Side-chain variation in a minibinder against carboxymuconolactone decarboxylase

The target is a carboxymuconolactone decarboxylase from Micrococcaceae, or possibly one domain of it. Its site is a mostly helical surface on which aliphatic side chains are bordered by polar and charged ones. The structures and binding effects described here, however plausible, are computed rather than measured.

Target sequence: MSAQSENPVLETIGAITNASLGRSDLPADALLMIRIAALAAVDARPVSYLAHVGPSIESGVTARDVQNVLVAVAPIIGTARTMSAAINITEALGFAIAVLEEETK

Starting minibinder, 73 residues: NNISPSSQLRLSRLAAFVGGDLVLIAEGELPVDFISPEILEKFKSFFDKYGDPKKQAEFDRAYEIVKAMLEAQ

The predicted pose of the binder on its target:
Amino acid sequence: MSAQSENPVLETIGAITNASLGRSDLPADALLMIRIAALAAVDARPVSYLAHVGPSIESGVTARDVQNVLVAVAPIIGTARTMSAAINITEALGFAIAVLEEETK
Amino acid sequence: NNISPSSQLRLSRLAAFVGGDLVLIAEGELPVDFISPEILEKFKSFFDKYGDPKKQAEFDRAYEIVKAMLEAQ
Repeated sequence: MSAQSENPVLETIGAITNASLGRSDLPADALLMIRIAALAAVDARPVSYLAHVGPSIESGVTARDVQNVLVAVAPIIGTARTMSAAINITEALGFAIAVLEEETK
Repeated sequence: NNISPSSQLRLSRLAAFVGGDLVLIAEGELPVDFISPEILEKFKSFFDKYGDPKKQAEFDRAYEIVKAMLEAQ
């Protein structure tokens, strides 16, 4: 039974994300680190990183792993964008805390 | 308030993640500019509730270091 469809753009993005997962043999942690690198390269907002926090912690991606991703992309995307990514990721963690705490009420 | 096993795992893993992030900042491996005082206090409140007790001393040291860094600005 279809759930209430209140946000068709986000549902479409979710469907594409799921289809992509189903067609890749990459380990989940590698896939998520690649996605974090891509988000850094496009200077994604914290909300984009927030969508990946849950899957990242479920796959075992650590803070050190994310630091290493940023180190790896820095020569490609430059210092300013790398710093912006780190700030946006940290802010997204603050939002993730609020989300998870609300879910446990 | 019973937290499901799935939710308990997510809470503990997020606590480990934010704790690791803070330790990296405290060690100078990430700039303190990445974290605001508001986010720092959210990390602390969250880690105090759901963090691994064996990691608490390390977290508390990192918290005090980063708090001092932010206060010096």

The binder's first helix lies against target I57, A63, L93 and L100. The loop that follows passes target Q67 and M83, and the second helix meets target I97 and E101. Each mutant is made from, and compared with, the best design so far, called the incumbent.

The predicted effect of V18Y on binding is severely detrimental. In the starting design, V18 of the first helix rests against target L93, whereas the mutant cannot be placed reliably on the target. A tyrosine ring is probably too large for the space that valine occupies.

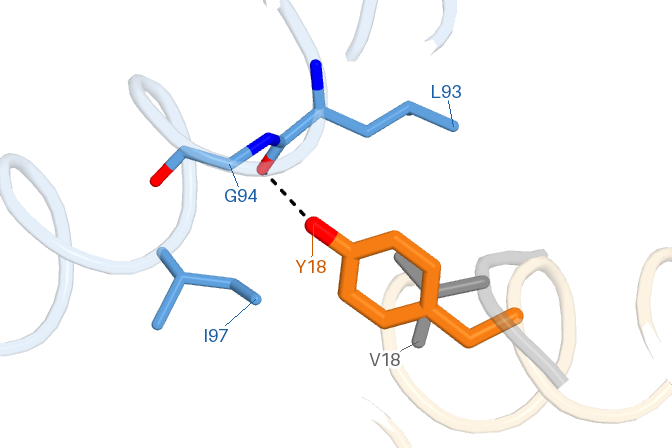
V18Y beside target L93, G94 and I97, with the old side chain in gray, the new in orange and target residues in blue. Here and below, any dashes link polar atoms that lie close in one sampled model; the text counts only contacts that most of the models share.

Against the incumbent, F43L is predicted to leave a far poorer binder. From the second helix, F43 covers target T90, L93 and I97. Leucine only grazes the latter two, and binder V18 also loses target L93. Hydrophobicity alone seems insufficient without the reach and breadth of the ring.

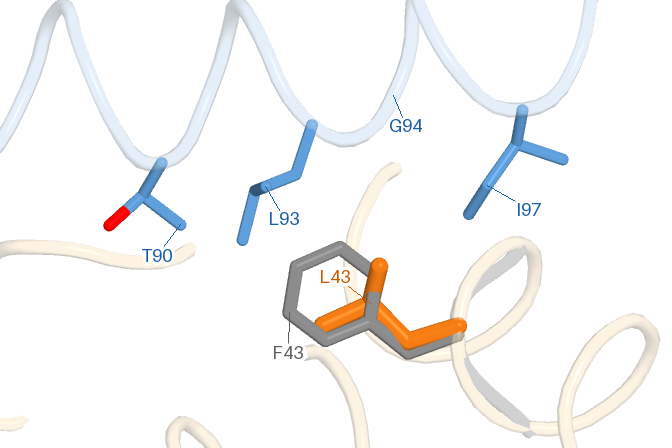
F43L with target T90, L93, G94 and I97.

If the binder undergoes L14I, its complex is expected to form much less readily. L14, in the first helix, fits against target A96, I97 and L100. Isoleucine keeps L100 but exchanges the others for target I57, and binder R13, L24 and E29 lose contacts too. Branching next to the backbone may keep the side chain from reaching target A96 and I97.

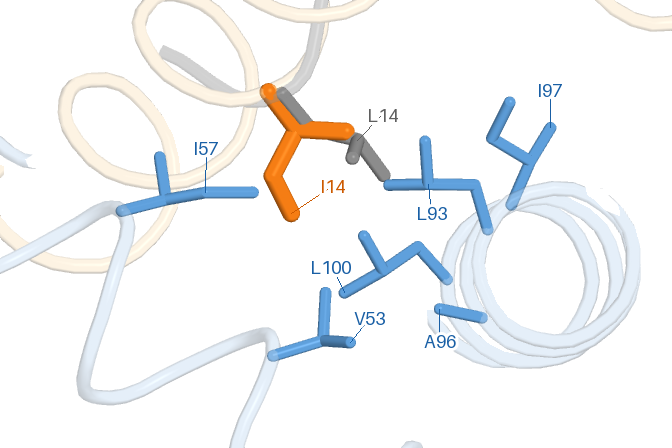
L14I among target I57, A96, I97 and L100.

The L11K mutant is modelled as binding far less strongly than the incumbent. L11 of the first helix lies against target L100 and T104. With lysine, no dependable arrangement of the complex emerges, so there are no new contacts from which to read a cause.

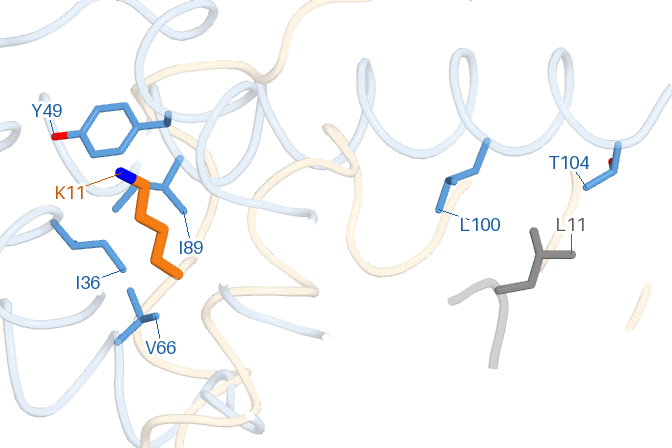
L11K, laid onto the earlier design's pose, with target residues including L100 and T104.

The computed effect of L14W is roughly neutral, and leucine stays. Tryptophan preserves the contacts with target A96, I97 and L100, adds G54 and I57, and hydrogen-bonds to target E58. The position appears to have room for a large ring, although losses elsewhere, including binder R13 against target I57, may cancel any gain.

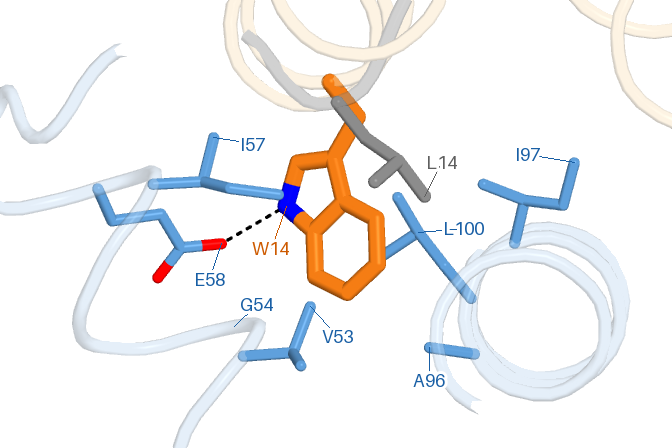
L14W with target G54, I57, E58, A96, I97 and L100.

E29Q is predicted to make a better binder, and this mutant becomes the incumbent. The loop glutamate forms a salt bridge with target R64 and hydrogen bonds with target Q67; neutral glutamine keeps only the hydrogen bonds. Meanwhile binder D21 gains a hydrogen bond to target T90, and binder V18 shifts from target L93 to I97. The benefit may come from this resettling, since the local contacts do not explain it.

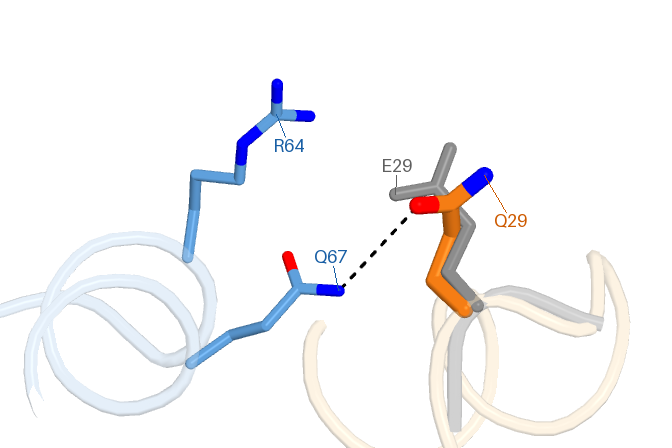
E29Q beside target R64 and Q67.

With F46I, the complex is expected to form far less readily. F46 of the second helix spans target I97 and E101, while isoleucine reaches only I97. The hydrogen bond from binder D21 to target T90 also disappears. A short, β-branched side chain may sit poorly here and disturb the seating of the binder.

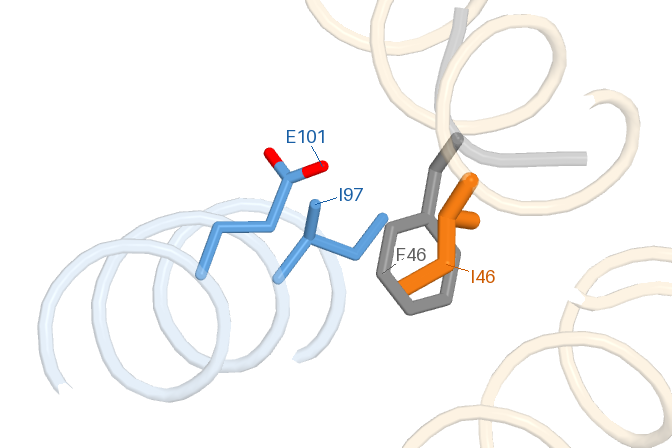
F46I with target I97 and E101.

The K49Y mutant is predicted to bind less strongly than the incumbent. K49, on the second helix, pairs with the carboxylate of target E101, but tyrosine finds no lasting partner. A bulky ring may be ill suited to this polar edge, though that does not establish a need for the charge itself.

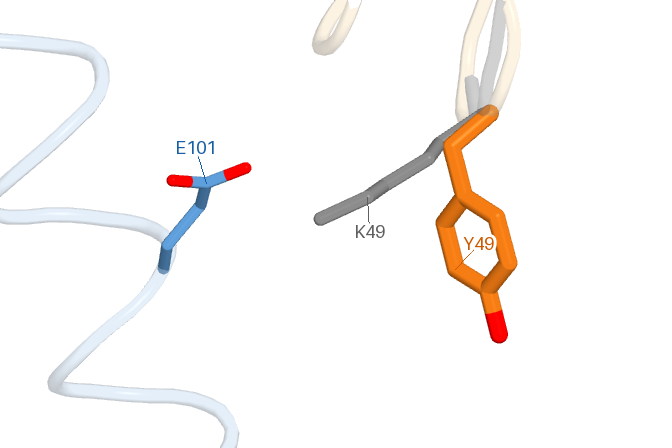
K49Y beside target E101.

The modelled effect of E27R is detrimental. At this end of the first helix, neither side chain touches the target consistently, yet binder D21 loses its hold on target T90 and L93. The charge reversal may act indirectly, but the contacts give no clear explanation.

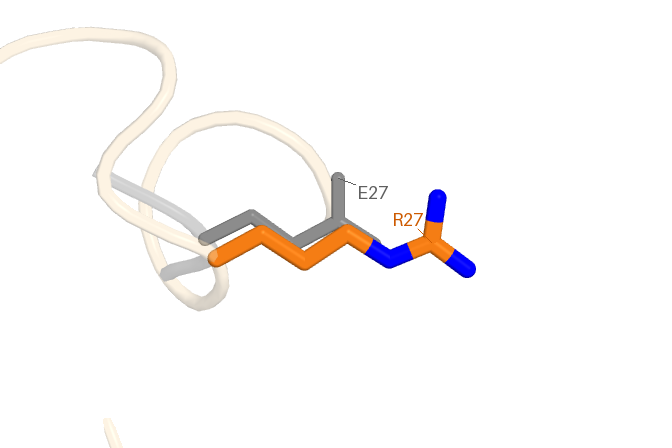
E27R, with no target residue near enough to be drawn.

Relative to the incumbent, L14T+F17V is predicted to give a poorer binder. In the first helix, T14 keeps target L100 and meets I57 but gives up A96 and I97. F17 spreads across target I57, V61, T62, A63, V66 and L93, of which valine retains only I57 and L93. Lost nonpolar packing is the likely cause, although it cannot be apportioned between the mutations.

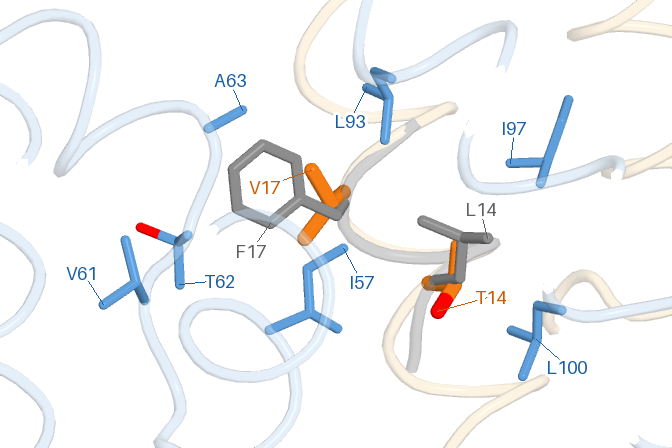
L14T+F17V among target I57, V61, T62, A63, L93, I97 and L100.

If the binder undergoes D21W, the complex is expected to form much more readily, and the mutation joins E29Q in the incumbent. D21 of the first helix touches target L93 and hydrogen-bonds to T90. Tryptophan does both while extending over target A63, V66 and I89, and binder I39 gains contact with target E91. The indole probably suits this patch because it replaces a charge that is costly to bury with a broad nonpolar face, while still offering a polar NH.

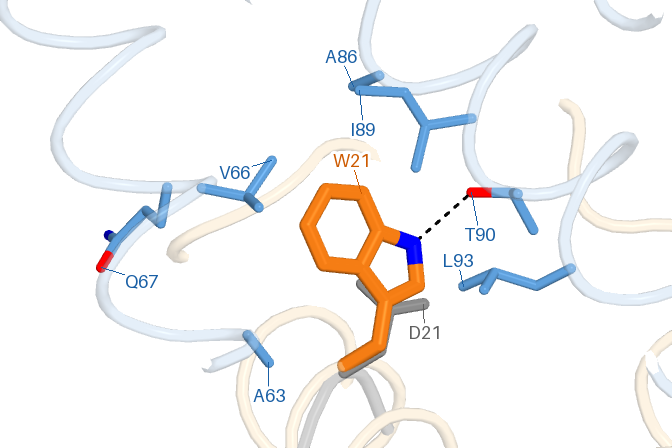
D21W with target A63, V66, I89, T90 and L93.

The K49N mutant is computed to bind about as strongly as the incumbent and is not retained. Lysine's salt bridge with target E101 gives way to a glancing contact. In this background the ion pair appears dispensable, which suggests that tyrosine's earlier penalty involves more than lost charge.

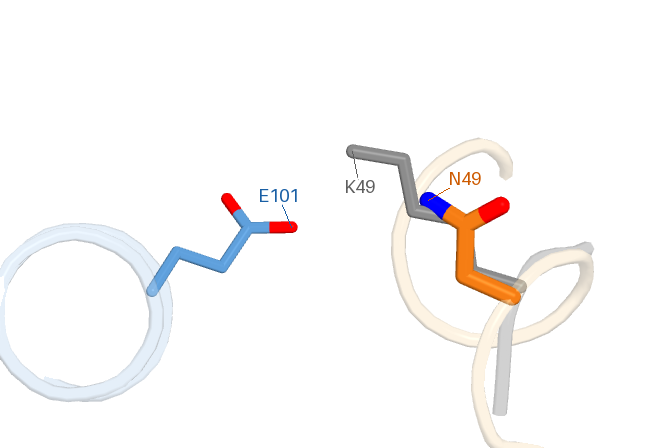
K49N beside target E101.

The predicted effect of L11A+Q29E is about neutral, so the incumbent stands. Alanine in the first helix keeps target L100 but not T104. In the loop, Q29 now hydrogen-bonds to target R64, whereas glutamate only brushes R64 and Q67. Unless the mutations offset each other, neither leucine's bulk nor glutamine's amide seems essential in this setting.

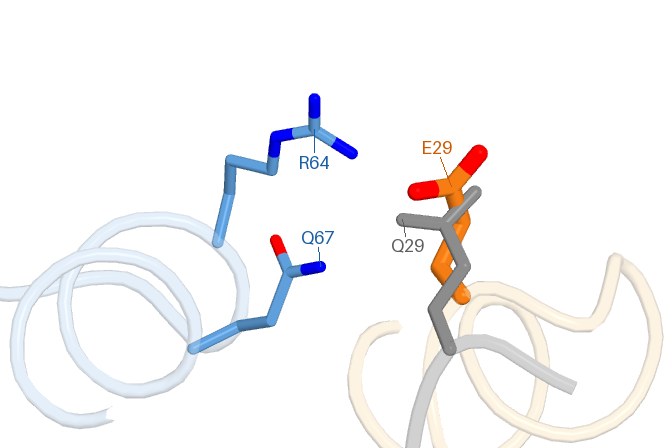
Q29E with target R64 and Q67.

L30M+F34Y is predicted to leave binding essentially unchanged, and neither loop mutation is kept. Methionine leans on target Q67 just as leucine does. Tyrosine trades phenylalanine's contact with target I87 for M83 and A86, with a backbone hydrogen bond to target T90. The loop seems to exchange one arrangement for another of similar worth.

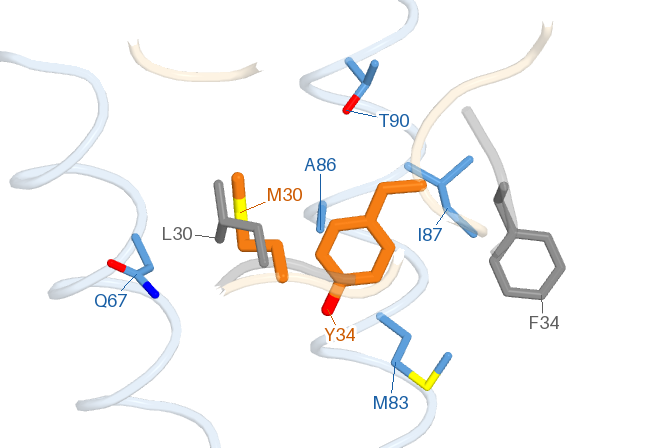
L30M+F34Y near target Q67, M83, A86, I87 and T90, with the old binder laid onto the new pose.

With S7L+F34I, the complex is expected to form more readily, and both mutations enter the incumbent. S7, early in the first helix, scarcely reaches target T104, while leucine lies against L100, E103 and T104. In the loop, isoleucine holds phenylalanine's contact with target I87 and adds M83 and A86. Either extension of nonpolar packing could supply the gain, as could a new salt bridge between binder E27 and target R64.

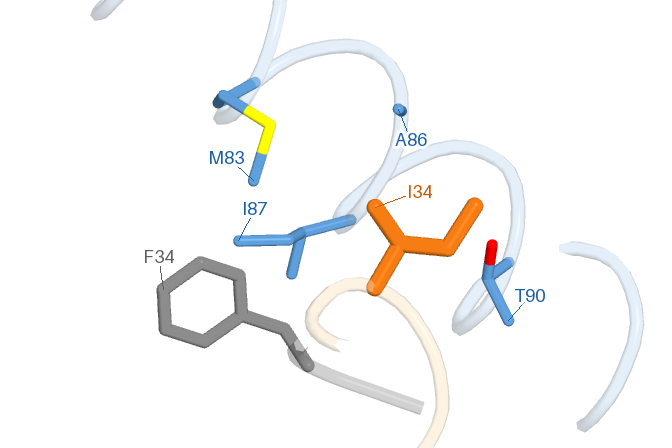
F34I near target M83, A86, I87 and T90, with the old binder laid onto the new pose.

The I3L+L11R mutant is modelled as binding about as strongly as the incumbent, which remains in place. Near the binder's N terminus, L3 lacks isoleucine's contact with target T104. R11 also gives up T104, but stays against target L100 and hydrogen-bonds to its backbone, which may compensate. Positive charge alone is therefore unlikely to explain the result for L11K.

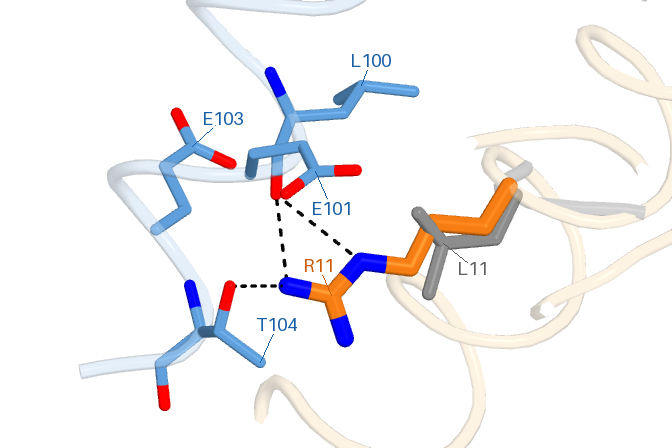
L11R with target L100, E101, E103 and T104.

The computed effect of Q29V is close to neutral, and glutamine stays. In this incumbent Q29 only skims target Q67; valine sits against it more fully, while binder I34 loses target M83. This loop position appears not to require a polar side chain.

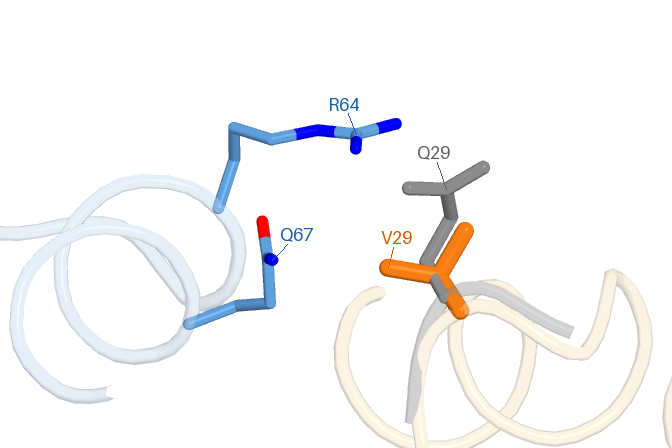
Q29V beside target R64 and Q67.

Against the incumbent, R13W+L30S is predicted to leave a much poorer binder. R13 of the first helix rests on target I57, and L30 of the loop on target Q67, but the mutant has no trustworthy docked structure. Crowding by tryptophan, loss of leucine's packing, or both could be responsible.

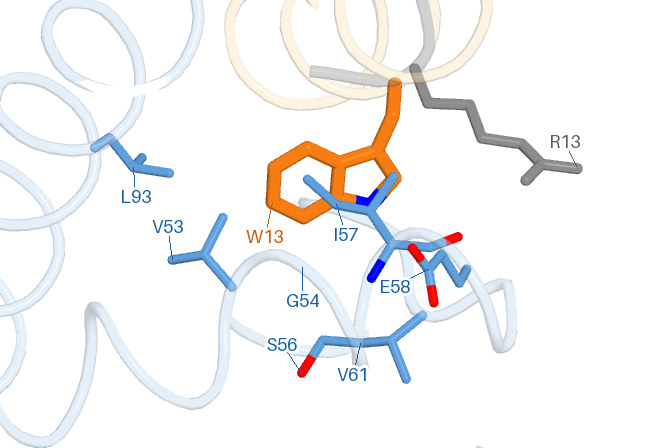
R13W, laid onto the earlier design's pose, with target residues including G54, I57, E58 and V61.

If the binder undergoes K42R+F46E, the complex is expected to form about as readily, and the incumbent is kept. In the second helix, K42 has only marginal contact with target I97, whereas arginine lies against target G94 and hydrogen-bonds to its backbone. E46 keeps phenylalanine's contact with target I97 but brings a like charge close to E101. A gain at one position may balance a cost at the other, though neither mutation is tested alone.

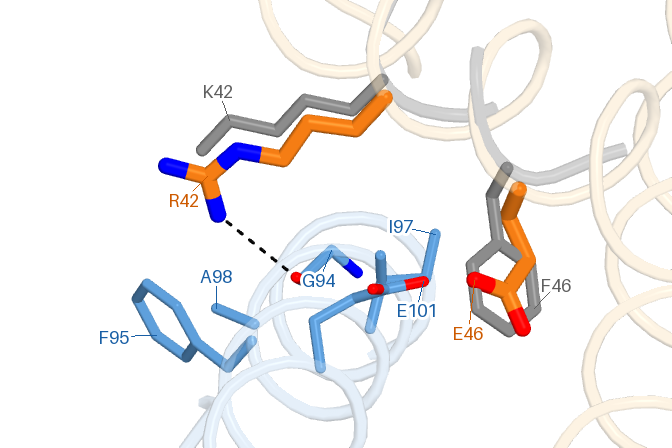
K42R+F46E with target G94, I97 and E101.

The best design overall is S7L+D21W+E29Q+F34I, which has a confidently modelled interface and is predicted to bind far better than the starting design.

Its sequence: NNISPSLQLRLSRLAAFVGGWLVLIAEGQLPVDIISPEILEKFKSFFDKYGDPKKQAEFDRAYEIVKAMLEAQ

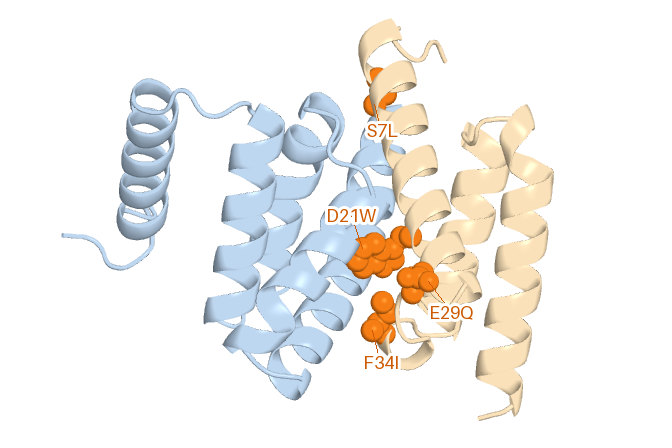
The whole final complex, with the target pale blue, the binder pale orange and side chains that differ from the start as orange spheres.

The predictions favor a binder whose first helix covers the target's aliphatic surface. The clearest preference is for tryptophan at binder position 21, lying over target A63, V66, I89 and L93 with a hydrogen bond to T90. Binder position 14 suits leucine or tryptophan, both of which reach target A96 and I97, and position 18 suits a compact valine. Phenylalanine is favored at binder position 43, against target L93 and I97, and less conclusively at 17 and 46. Leucine at 7 and isoleucine at 34 extend the binder's packing, but are supported only as a pair.

Binder positions 11, 29 and 49 are more permissive, although glutamine at 29 is favored over glutamate when changed alone. The predictions argue against β-branched residues at 14, isoleucine at 46, leucine at 43, tyrosine at 18 or 49, lysine at 11, arginine at 27, and the combination R13W+L30S. Overall, they favor nonpolar side chains of fitting shape and reach more consistently than any particular salt bridge at the rim.